Editing a nanobody against a DUF1902 protein

The target was a DUF1902 domain-containing protein from Sphingomonadales, possibly a single domain of it: MKPEPILSVQVAVEWDDEAGVWVATSDDVPGLTAEHADFRALQGIVLELIPVLLVENDMLPDLHGQQQLPVHIAASALAKGKALVAA

The starting nanobody, numbered sequentially like the target, was: QVQLVESGGGSAQPGGSLRLSCAVSGSNEIIQFVGWFRQAPGKQRELVARILNIGDRPNYADSVKGRFTISRDNGWNTVYLQSNSLKPEDSAVYYCNVLGVGPGSFLLSWYWGQGTQVTVSS

The two are predicted to dock like this:
């Protein structure tokens, strides 16, 4: 059974406070996982890995015409802190 | 704005050779992938050979291993497919394919040439 055609790639990036890195994953691209302390560096790594994995997973686009594949990268971080309260 | 121009197709006898070329111009994108695909009448497209930017190691379809060699120049300005020991089954339109990503862009773009015909007499 063939997978559904993809129209875009959604990449979720979460900060791992214990490891001190951003962690990227995607449900749209089997096997995509990457991490880096610098968010901009992680974006570059993800953009390089996606085409590799698409080729390896036989998810190549149609041969006719040009095709573009938007990549949406969304980052979140959980930060817990205490506010200083004046008396 | 990326332009791909294939050349080197034509007619060959069985056991002969052809060298296909793909000139890549007009790109200010970072090239991630170059490849050769082919499509024979009534058949689906198939990947023939590829080079990924990461690893820079060629990969080939089983049907052409040992007979075809993909290569590129240092600047990715030209990609070649040396096609030796040609068979009638190799007859197809051969397409060059390039995948790029623009600087600071989150858009992966696939570019295809118009194709070059390879005909191996039966």
């Amino acid at each position: 059974m063939k997978p559904e055609p993809i129209l875009s790639v959604q990449v979720a990036v979460e900060w791992d406070d214990e490891a001190g890195v951003w962690v990227a994953t995607s449900d749209d691209v089997p096997g995509l996982t990457a991490e880096h302390a610098d968010f901009r560096a992680l974006q570059g790594i993800v953009l390089e890995l996606i085409p590799v994995l698409l080729v390896e997973n036989d998810m190549l686009p149609d041969l006719h015409g040009q095709q573009q594949l938007p990549v949406h990268i969304a980052a979140s971080a959980l930060a817990k802190g205490k506010a200083l309260v004046a008396a | 704005q990326v332009q791909l121009v294939e050349s080197g197709g034509g007619s060959a006898q069985p056991g002969g050779s052809l060298r296909l070329s793909c000139a890549v111009s007009g790109s200010n994108e970072i090239i991630q992938f170059v490849g050769w695909f082919r499509q024979a009448p009534g058949k689906q497209r198939e990947l023939v050979a590829r080079i990924l930017n990461i690893g820079d190691r060629p990969n080939y379809a089983d049907s052409v291993k040992g007979r075809f060699t993909i290569s590129r120049d240092n600047g990715w300005n030209t990609v070649y497919l040396q096609s030796n020991s040609l068979k009638p089954e190799d007859s197809a339109v051969y397409y060059c394919n390039v995948l790029g990503v623009g600087p600071g862009s989150f858009l992966l773009s696939w570019y295809w040439g118009q194709g070059t015909q390879v005909t191996v007499s039966s």

All structures and binding outcomes here came from computational predictions, not from measurements.

The first design made the edit S109R and scored below the starting nanobody, which remained the template. Ser109, in the binder's CDR3 loop, had hydrogen bonded to target Gln68. Arginine can also donate hydrogen bonds, but it is much longer and positively charged, so it may have suited this spot poorly. The variant could not be placed reliably on the target, leaving its contacts unknown.

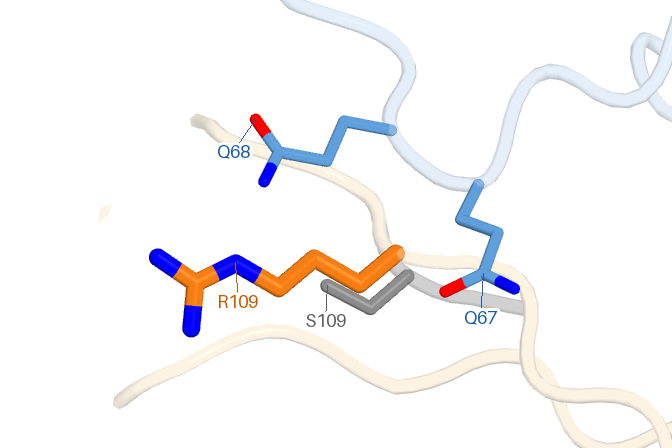
S109R is shown near target Gln67 and Gln68, with the old side chain in gray, the new one in orange and target residues in blue. Dashes in these pictures mark polar contacts in a single prediction; the text follows the consensus of the predictions, so the two can differ.

The second design, F106V, was a poorer predicted binder. Phe106 in CDR3 had rested against target Gln43, Leu47 and Ile73, while its backbone hydrogen bonded to that of target Val71. No dependable complex emerged with valine. Although hydrophobic, it is short and branches right next to the backbone, and it may have failed to reach across this patch.

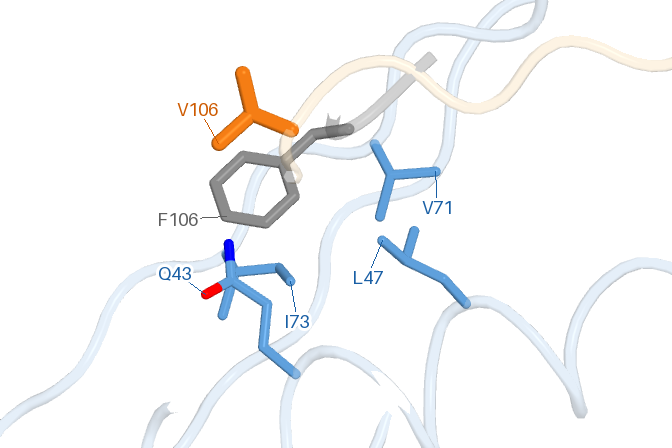
F106V is shown with target Gln43, Leu47, Val71 and Ile73.

The third design tried F106H, and the modelled interaction got weaker. Histidine kept a flat ring at this position, but its placement on the target was uncertain. Its polar nitrogens would find no hydrogen-bond partners in the side chains of target Leu47 and Ile73, which suggested that a ring alone was not enough.

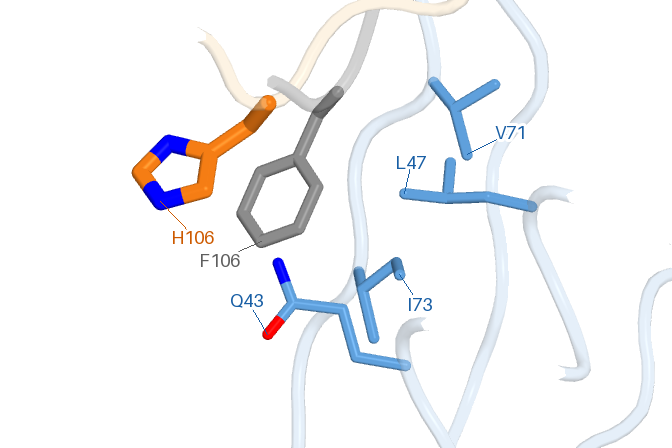
Target Gln43, Leu47, Val71 and Ile73 are drawn around F106H.

In the fourth design, L108F brought a predicted gain. Leu108 in CDR3 had touched target Ile50, Pro51, Leu69 and Val71. Phenylalanine gave up the packing against Leu69 but kept the backbone hydrogen bond to it, held the other contacts and reached target Leu47. The larger ring probably covered more of this nonpolar surface, where helix and strand residues meet. This design became the template.

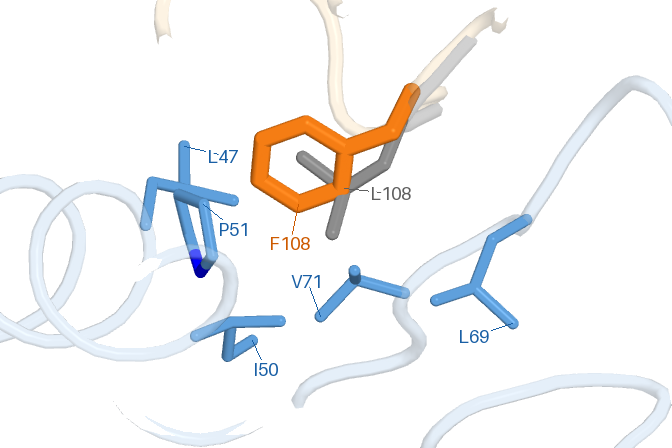
L108F is shown among target Leu47, Ile50, Pro51, Leu69 and Val71.

The fifth design combined I54H/L99Y/L107Y and scored far below the template. Binder Ile54 in CDR2 had lain against target Glu48. In CDR3, Leu99 had met target Pro51, and Leu107 had met target Gln68 and Pro70. Each edit replaced an aliphatic side chain with a more polar ring, possibly crowding the interface, but without a trustworthy complex the cause could not be traced.

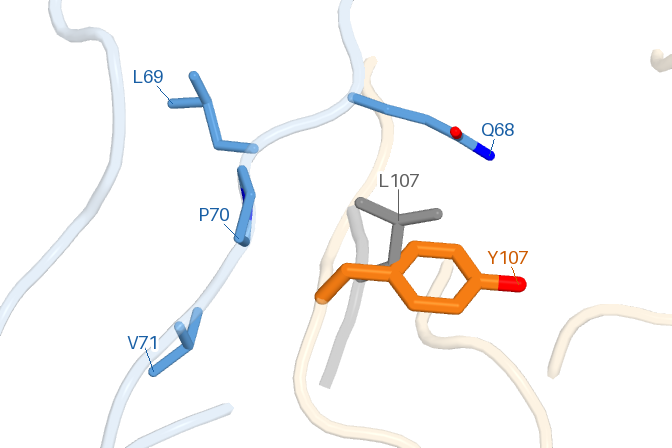
L107Y appears beside target Gln68, Leu69, Pro70 and Val71.

Q32R/I54Q/F108L, the sixth design, gave a large predicted loss. It put a charge on CDR1 residue 32, which had touched target Pro51, and made the binder's contact with target Glu48 polar. It also removed the ring that had reached target Leu47. Leucine at 108 had already scored below phenylalanine, so that reversal probably contributed, though the uncertain structure left each edit's share unknown.

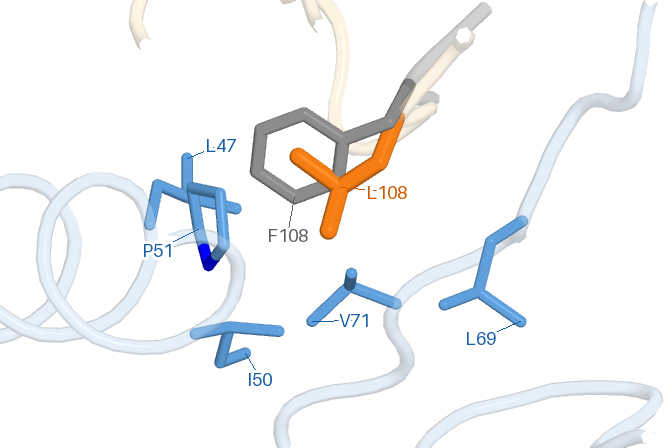
F108L is drawn with target Leu47, Ile50, Pro51, Leu69 and Val71.

With R50M/I54L/F106A, the seventh design was a poorer predicted binder than the template. Binder Arg50 in CDR2 had leaned on target Val55, and methionine removed its charge, while leucine reshaped the side chain facing target Glu48. Alanine at 106 left only a methyl group for target Leu47, Val71 and Ile73. That was a plausible cost, but it was not isolated, and no reliable binding mode was found.

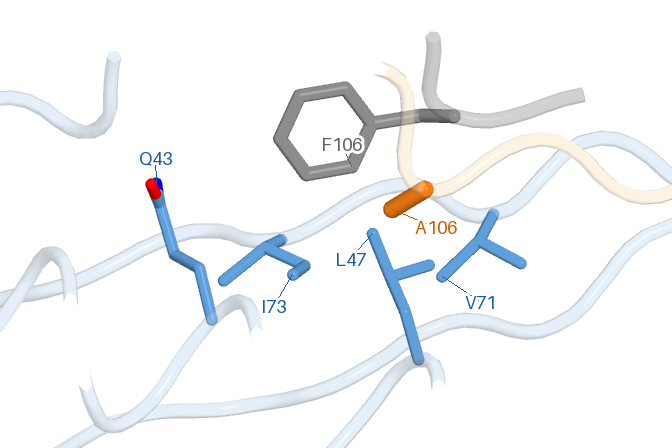
F106A, laid onto the earlier design's pose, is shown with target Gln43, Leu47, Val71 and Ile73.

The eighth design carried L107E/F108Y/W110L, and its modelled interaction was much weaker. Trp110 in CDR3 had spread over target Leu54, Pro61, Gln67, Gln68 and Leu69, with a backbone hydrogen bond to Gln67. Leucine could hardly cover the same area. The other edits put a charge near target Pro70 and a hydroxyl into the nonpolar site around binder residue 108. Any of these might explain why the prediction found no convincing complex.

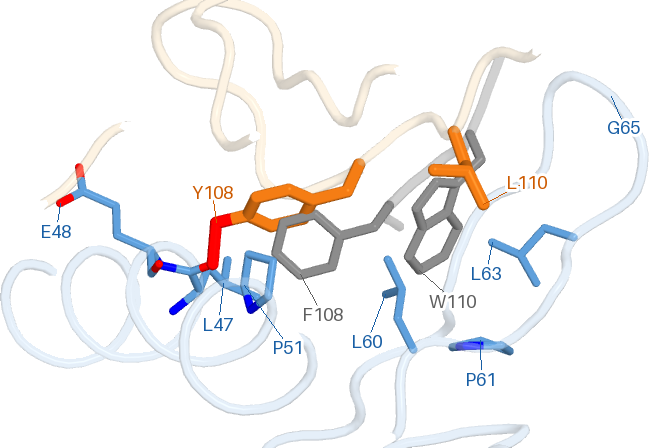
F108Y and W110L are shown with target Leu47, Glu48, Pro51, Leu60, Pro61, Leu63 and Gly65.

The ninth design, Q32K/L107E/W110I, scored far below the template. It placed lysine by target Pro51, glutamate by target Gln68 and Pro70, and a compact side chain where the broad tryptophan ring had been. Its position on the target was unresolved. Like the eighth design, it both changed Leu107 and removed Trp110, so those effects could not be separated.

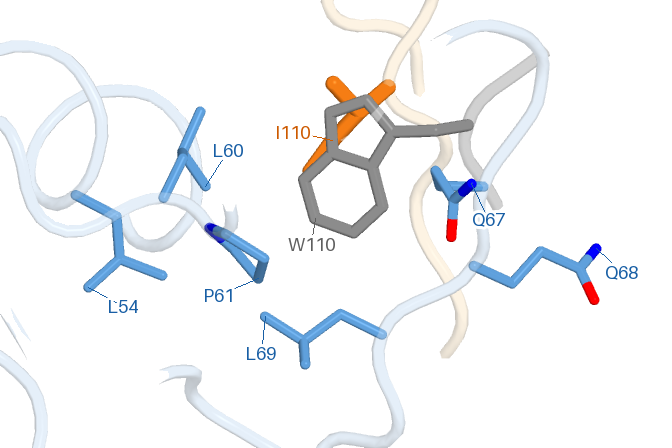
W110I appears with target Leu54, Leu60, Pro61, Gln67, Gln68 and Leu69.

The tenth design made L107E alone, for a predicted loss. Leu107 had packed against target Gln68 and Pro70, whereas the glutamate made no consistent contact and the binder sat differently on the target. In this template, the leucine's nonpolar contact may have helped hold CDR3 along the target strand.

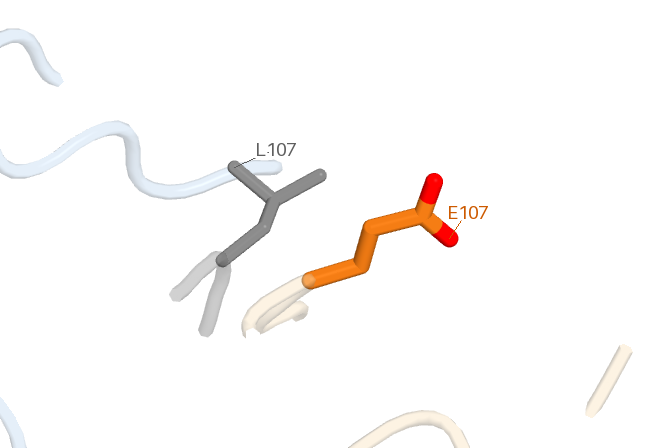
L107E is shown with the old binder laid onto the new pose, and no target residue is close enough to be drawn.

The eleventh design, F106L, was a better predicted binder. Leucine lost the contact with target Gln43 but kept those with Leu47, Val71 and Ile73, along with the backbone hydrogen bond to Val71. The site therefore did not require a ring. Leucine is longer than valine and less polar than histidine, and it may have settled among these aliphatic residues more easily than phenylalanine. The template now carried F106L/L108F.

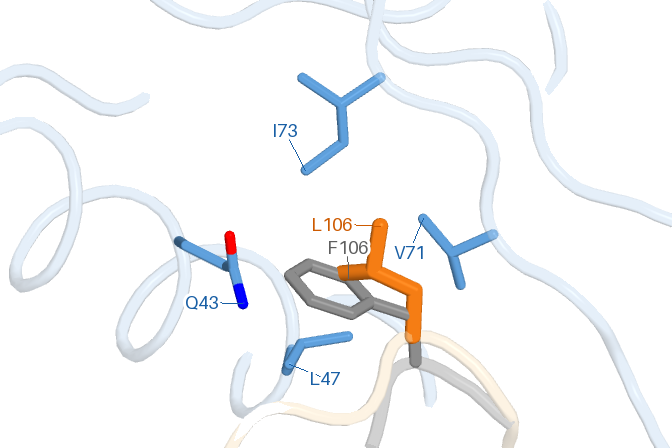
F106L is shown beside target Gln43, Leu47, Val71 and Ile73.

In the twelfth design, I54W made the modelled interaction much weaker. Binder Ile54 had touched target Glu48 and Val52, and tryptophan retained only Glu48. Elsewhere, framework Trp112 picked up a contact with target Leu63. The bulky ring may have fitted poorly with its neighbours in this template, although these small contact changes did not explain so large a drop.

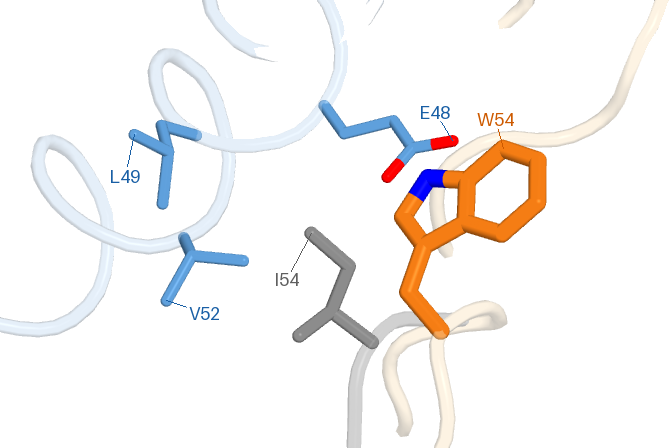
I54W is drawn with target Glu48, Leu49 and Val52.

The thirteenth design joined F33I/I54W/L107E and scored above the template. In CDR1, Phe33 had touched target Pro51, Val55 and Leu60, and the smaller isoleucine kept Pro51 and Leu60. Binder Trp54 again met only target Glu48. Glu107 now lay against target Gln68 and Pro70, as leucine had, presumably using the nonpolar stem of its side chain.

I54W and L107E had each lowered the score alone, so their effects evidently depended on the surrounding sequence. Shrinking residue 33 might have made room for the tryptophan, but F33I was never tested alone and could not be given the credit. All three edits passed into the template.

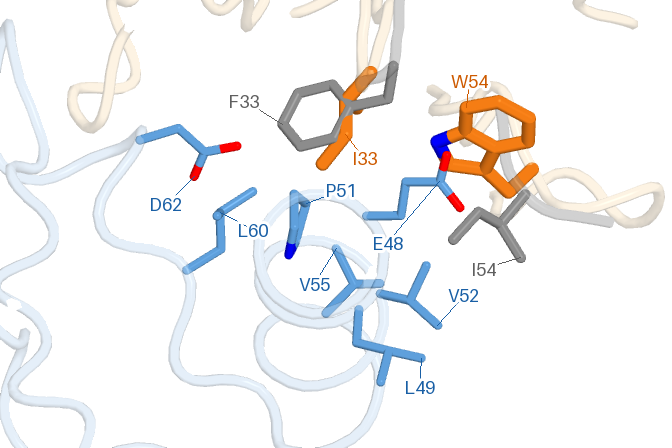
F33I and I54W are shown with target Glu48, Leu49, Pro51, Val52, Val55, Leu60 and Asp62.

A large predicted loss followed R50N/E107M/W110H, the fourteenth design. In the template, binder Arg50 touched target Val55 and formed a salt bridge with target Asp62, which neutral asparagine could not replace. Trp110 lay across target Leu60 to Asp62 and Gln66 to Leu69, a wide surface for histidine to cover. Methionine removed the charge beside target Gln68 and Pro70. The edits at 50 and 110 seemed the likelier causes, but there was no credible complex to inspect.

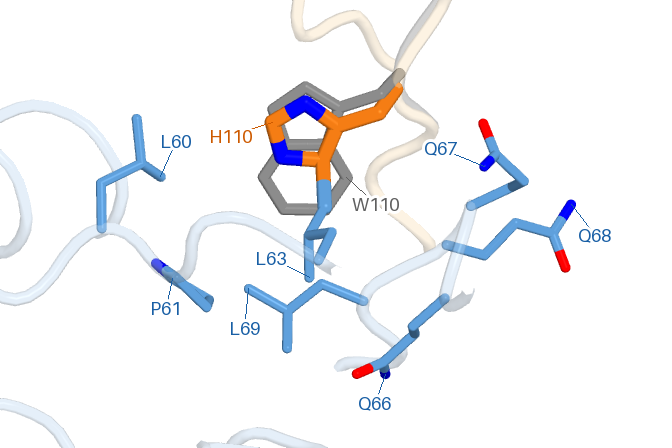
W110H appears with target Leu60, Pro61, Leu63, Gln66, Gln67, Gln68 and Leu69.

The fifteenth design, I33L/L99I/F108E, was a much poorer predicted binder. The edits at 33 and 99 only shifted the branching of side chains that touched target Pro51. F108E put a carboxylate where the ring had met target Leu47, Ile50, Pro51, Leu69 and Val71. Burying a charge without a partner is costly, making this the likeliest cause, though it was not isolated and the binder's placement was unreliable.

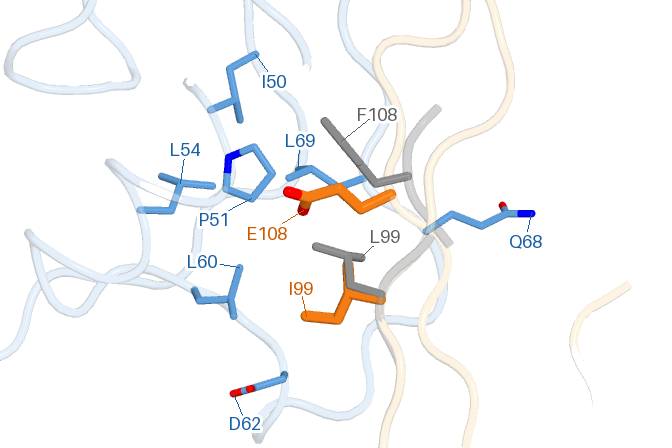
F108E and L99I, laid onto the earlier design's pose, are shown with target Ile50, Pro51, Leu54, Leu60, Asp62, Gln68 and Leu69.

For the sixteenth design, W54D/F108Y/S109Y, the score fell far below the template's. Aspartate put a negative charge near target Glu48, inviting repulsion, and Tyr108 brought a hydroxyl to a hydrophobic site. Ser109 had only grazed target Gln67 and Gln68, so tyrosine there added considerable bulk. No well-defined complex was obtained to distinguish these possibilities.

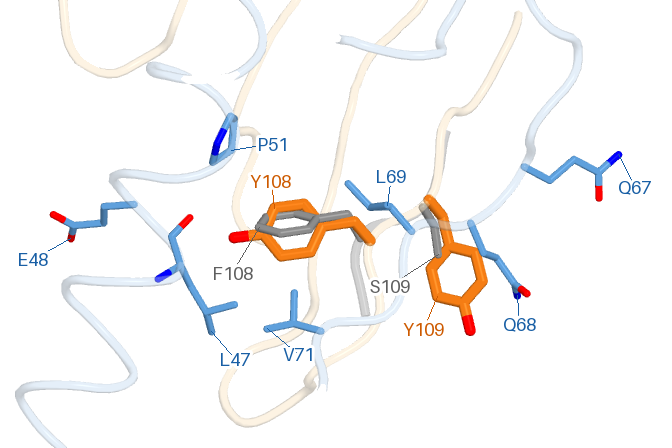
F108Y and S109Y, laid onto the earlier design's pose, appear with target Leu47, Glu48, Pro51, Gln67, Gln68, Leu69 and Val71.

The seventeenth design made the edit L106I and took a large predicted loss. Leu106 had packed against target Leu47, Val71 and Ile73 and made the backbone hydrogen bond to Val71, but with isoleucine the binder could not be positioned with confidence. The two residues are isomers, which pointed to shape as the cause. Like valine, isoleucine branches at its first side-chain carbon, and this may have hindered the fit beside the target strand.

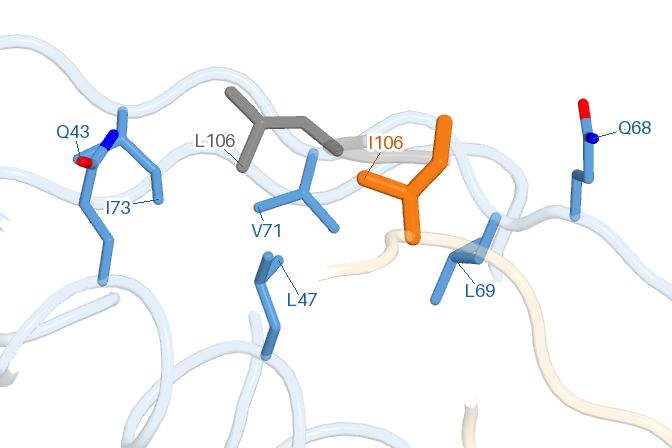
L106I is shown with target Gln43, Leu47, Gln68, Leu69, Val71 and Ile73.

The best design overall was the thirteenth, carrying F33I/I54W/F106L/L107E/L108F. It was a far better predicted binder than the starting nanobody, and its interface was modelled with confidence.

Its sequence was: QVQLVESGGGSAQPGGSLRLSCAVSGSNEIIQIVGWFRQAPGKQRELVARILNWGDRPNYADSVKGRFTISRDNGWNTVYLQSNSLKPEDSAVYYCNVLGVGPGSLEFSWYWGQGTQVTVSS

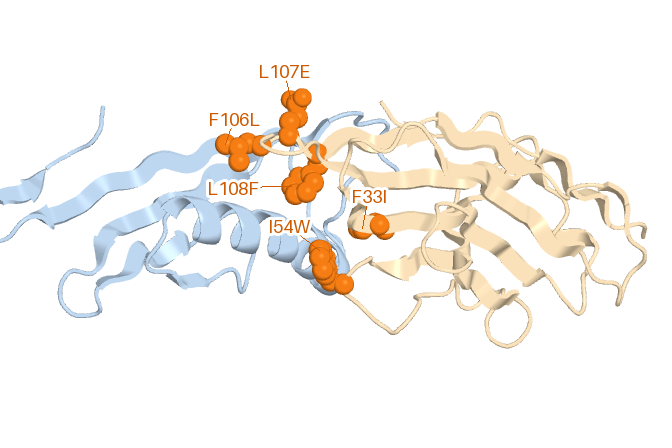
The whole final complex is shown with the target in pale blue, the binder in pale orange and the side chains that differ from the start as orange spheres.

The predictions favored a CDR3 lying along the target strand, with backbone hydrogen bonds from binder residues 106, 108 and 110 to target Val71, Leu69 and Gln67, respectively. At 106, facing target Leu47, Val71 and Ile73, leucine did best and phenylalanine was workable, while valine, isoleucine and histidine were disfavored. At 108, phenylalanine was preferred for the nonpolar surface around target Ile50 and Pro51. Broad Trp110 and small Ser109 appeared worth keeping, although Trp110 was only ever replaced alongside other edits.

Around this core, the best model placed binder Gln32, Ile33 and Leu99 against target Pro51, binder Leu52 against target Val52 and Val55, and framework Phe37 against target Asp62 and Leu63. Binder Arg50 supplied a positive partner for Asp62. Binder Trp54 and Glu107 were favored only together with Ile33, in a template carrying Leu106 and Phe108, and should not be assumed to transfer singly. On weaker evidence from combined edits, the predictions also argued against polar or charged groups at 108, smaller side chains at 110 and a negative charge facing target Glu48.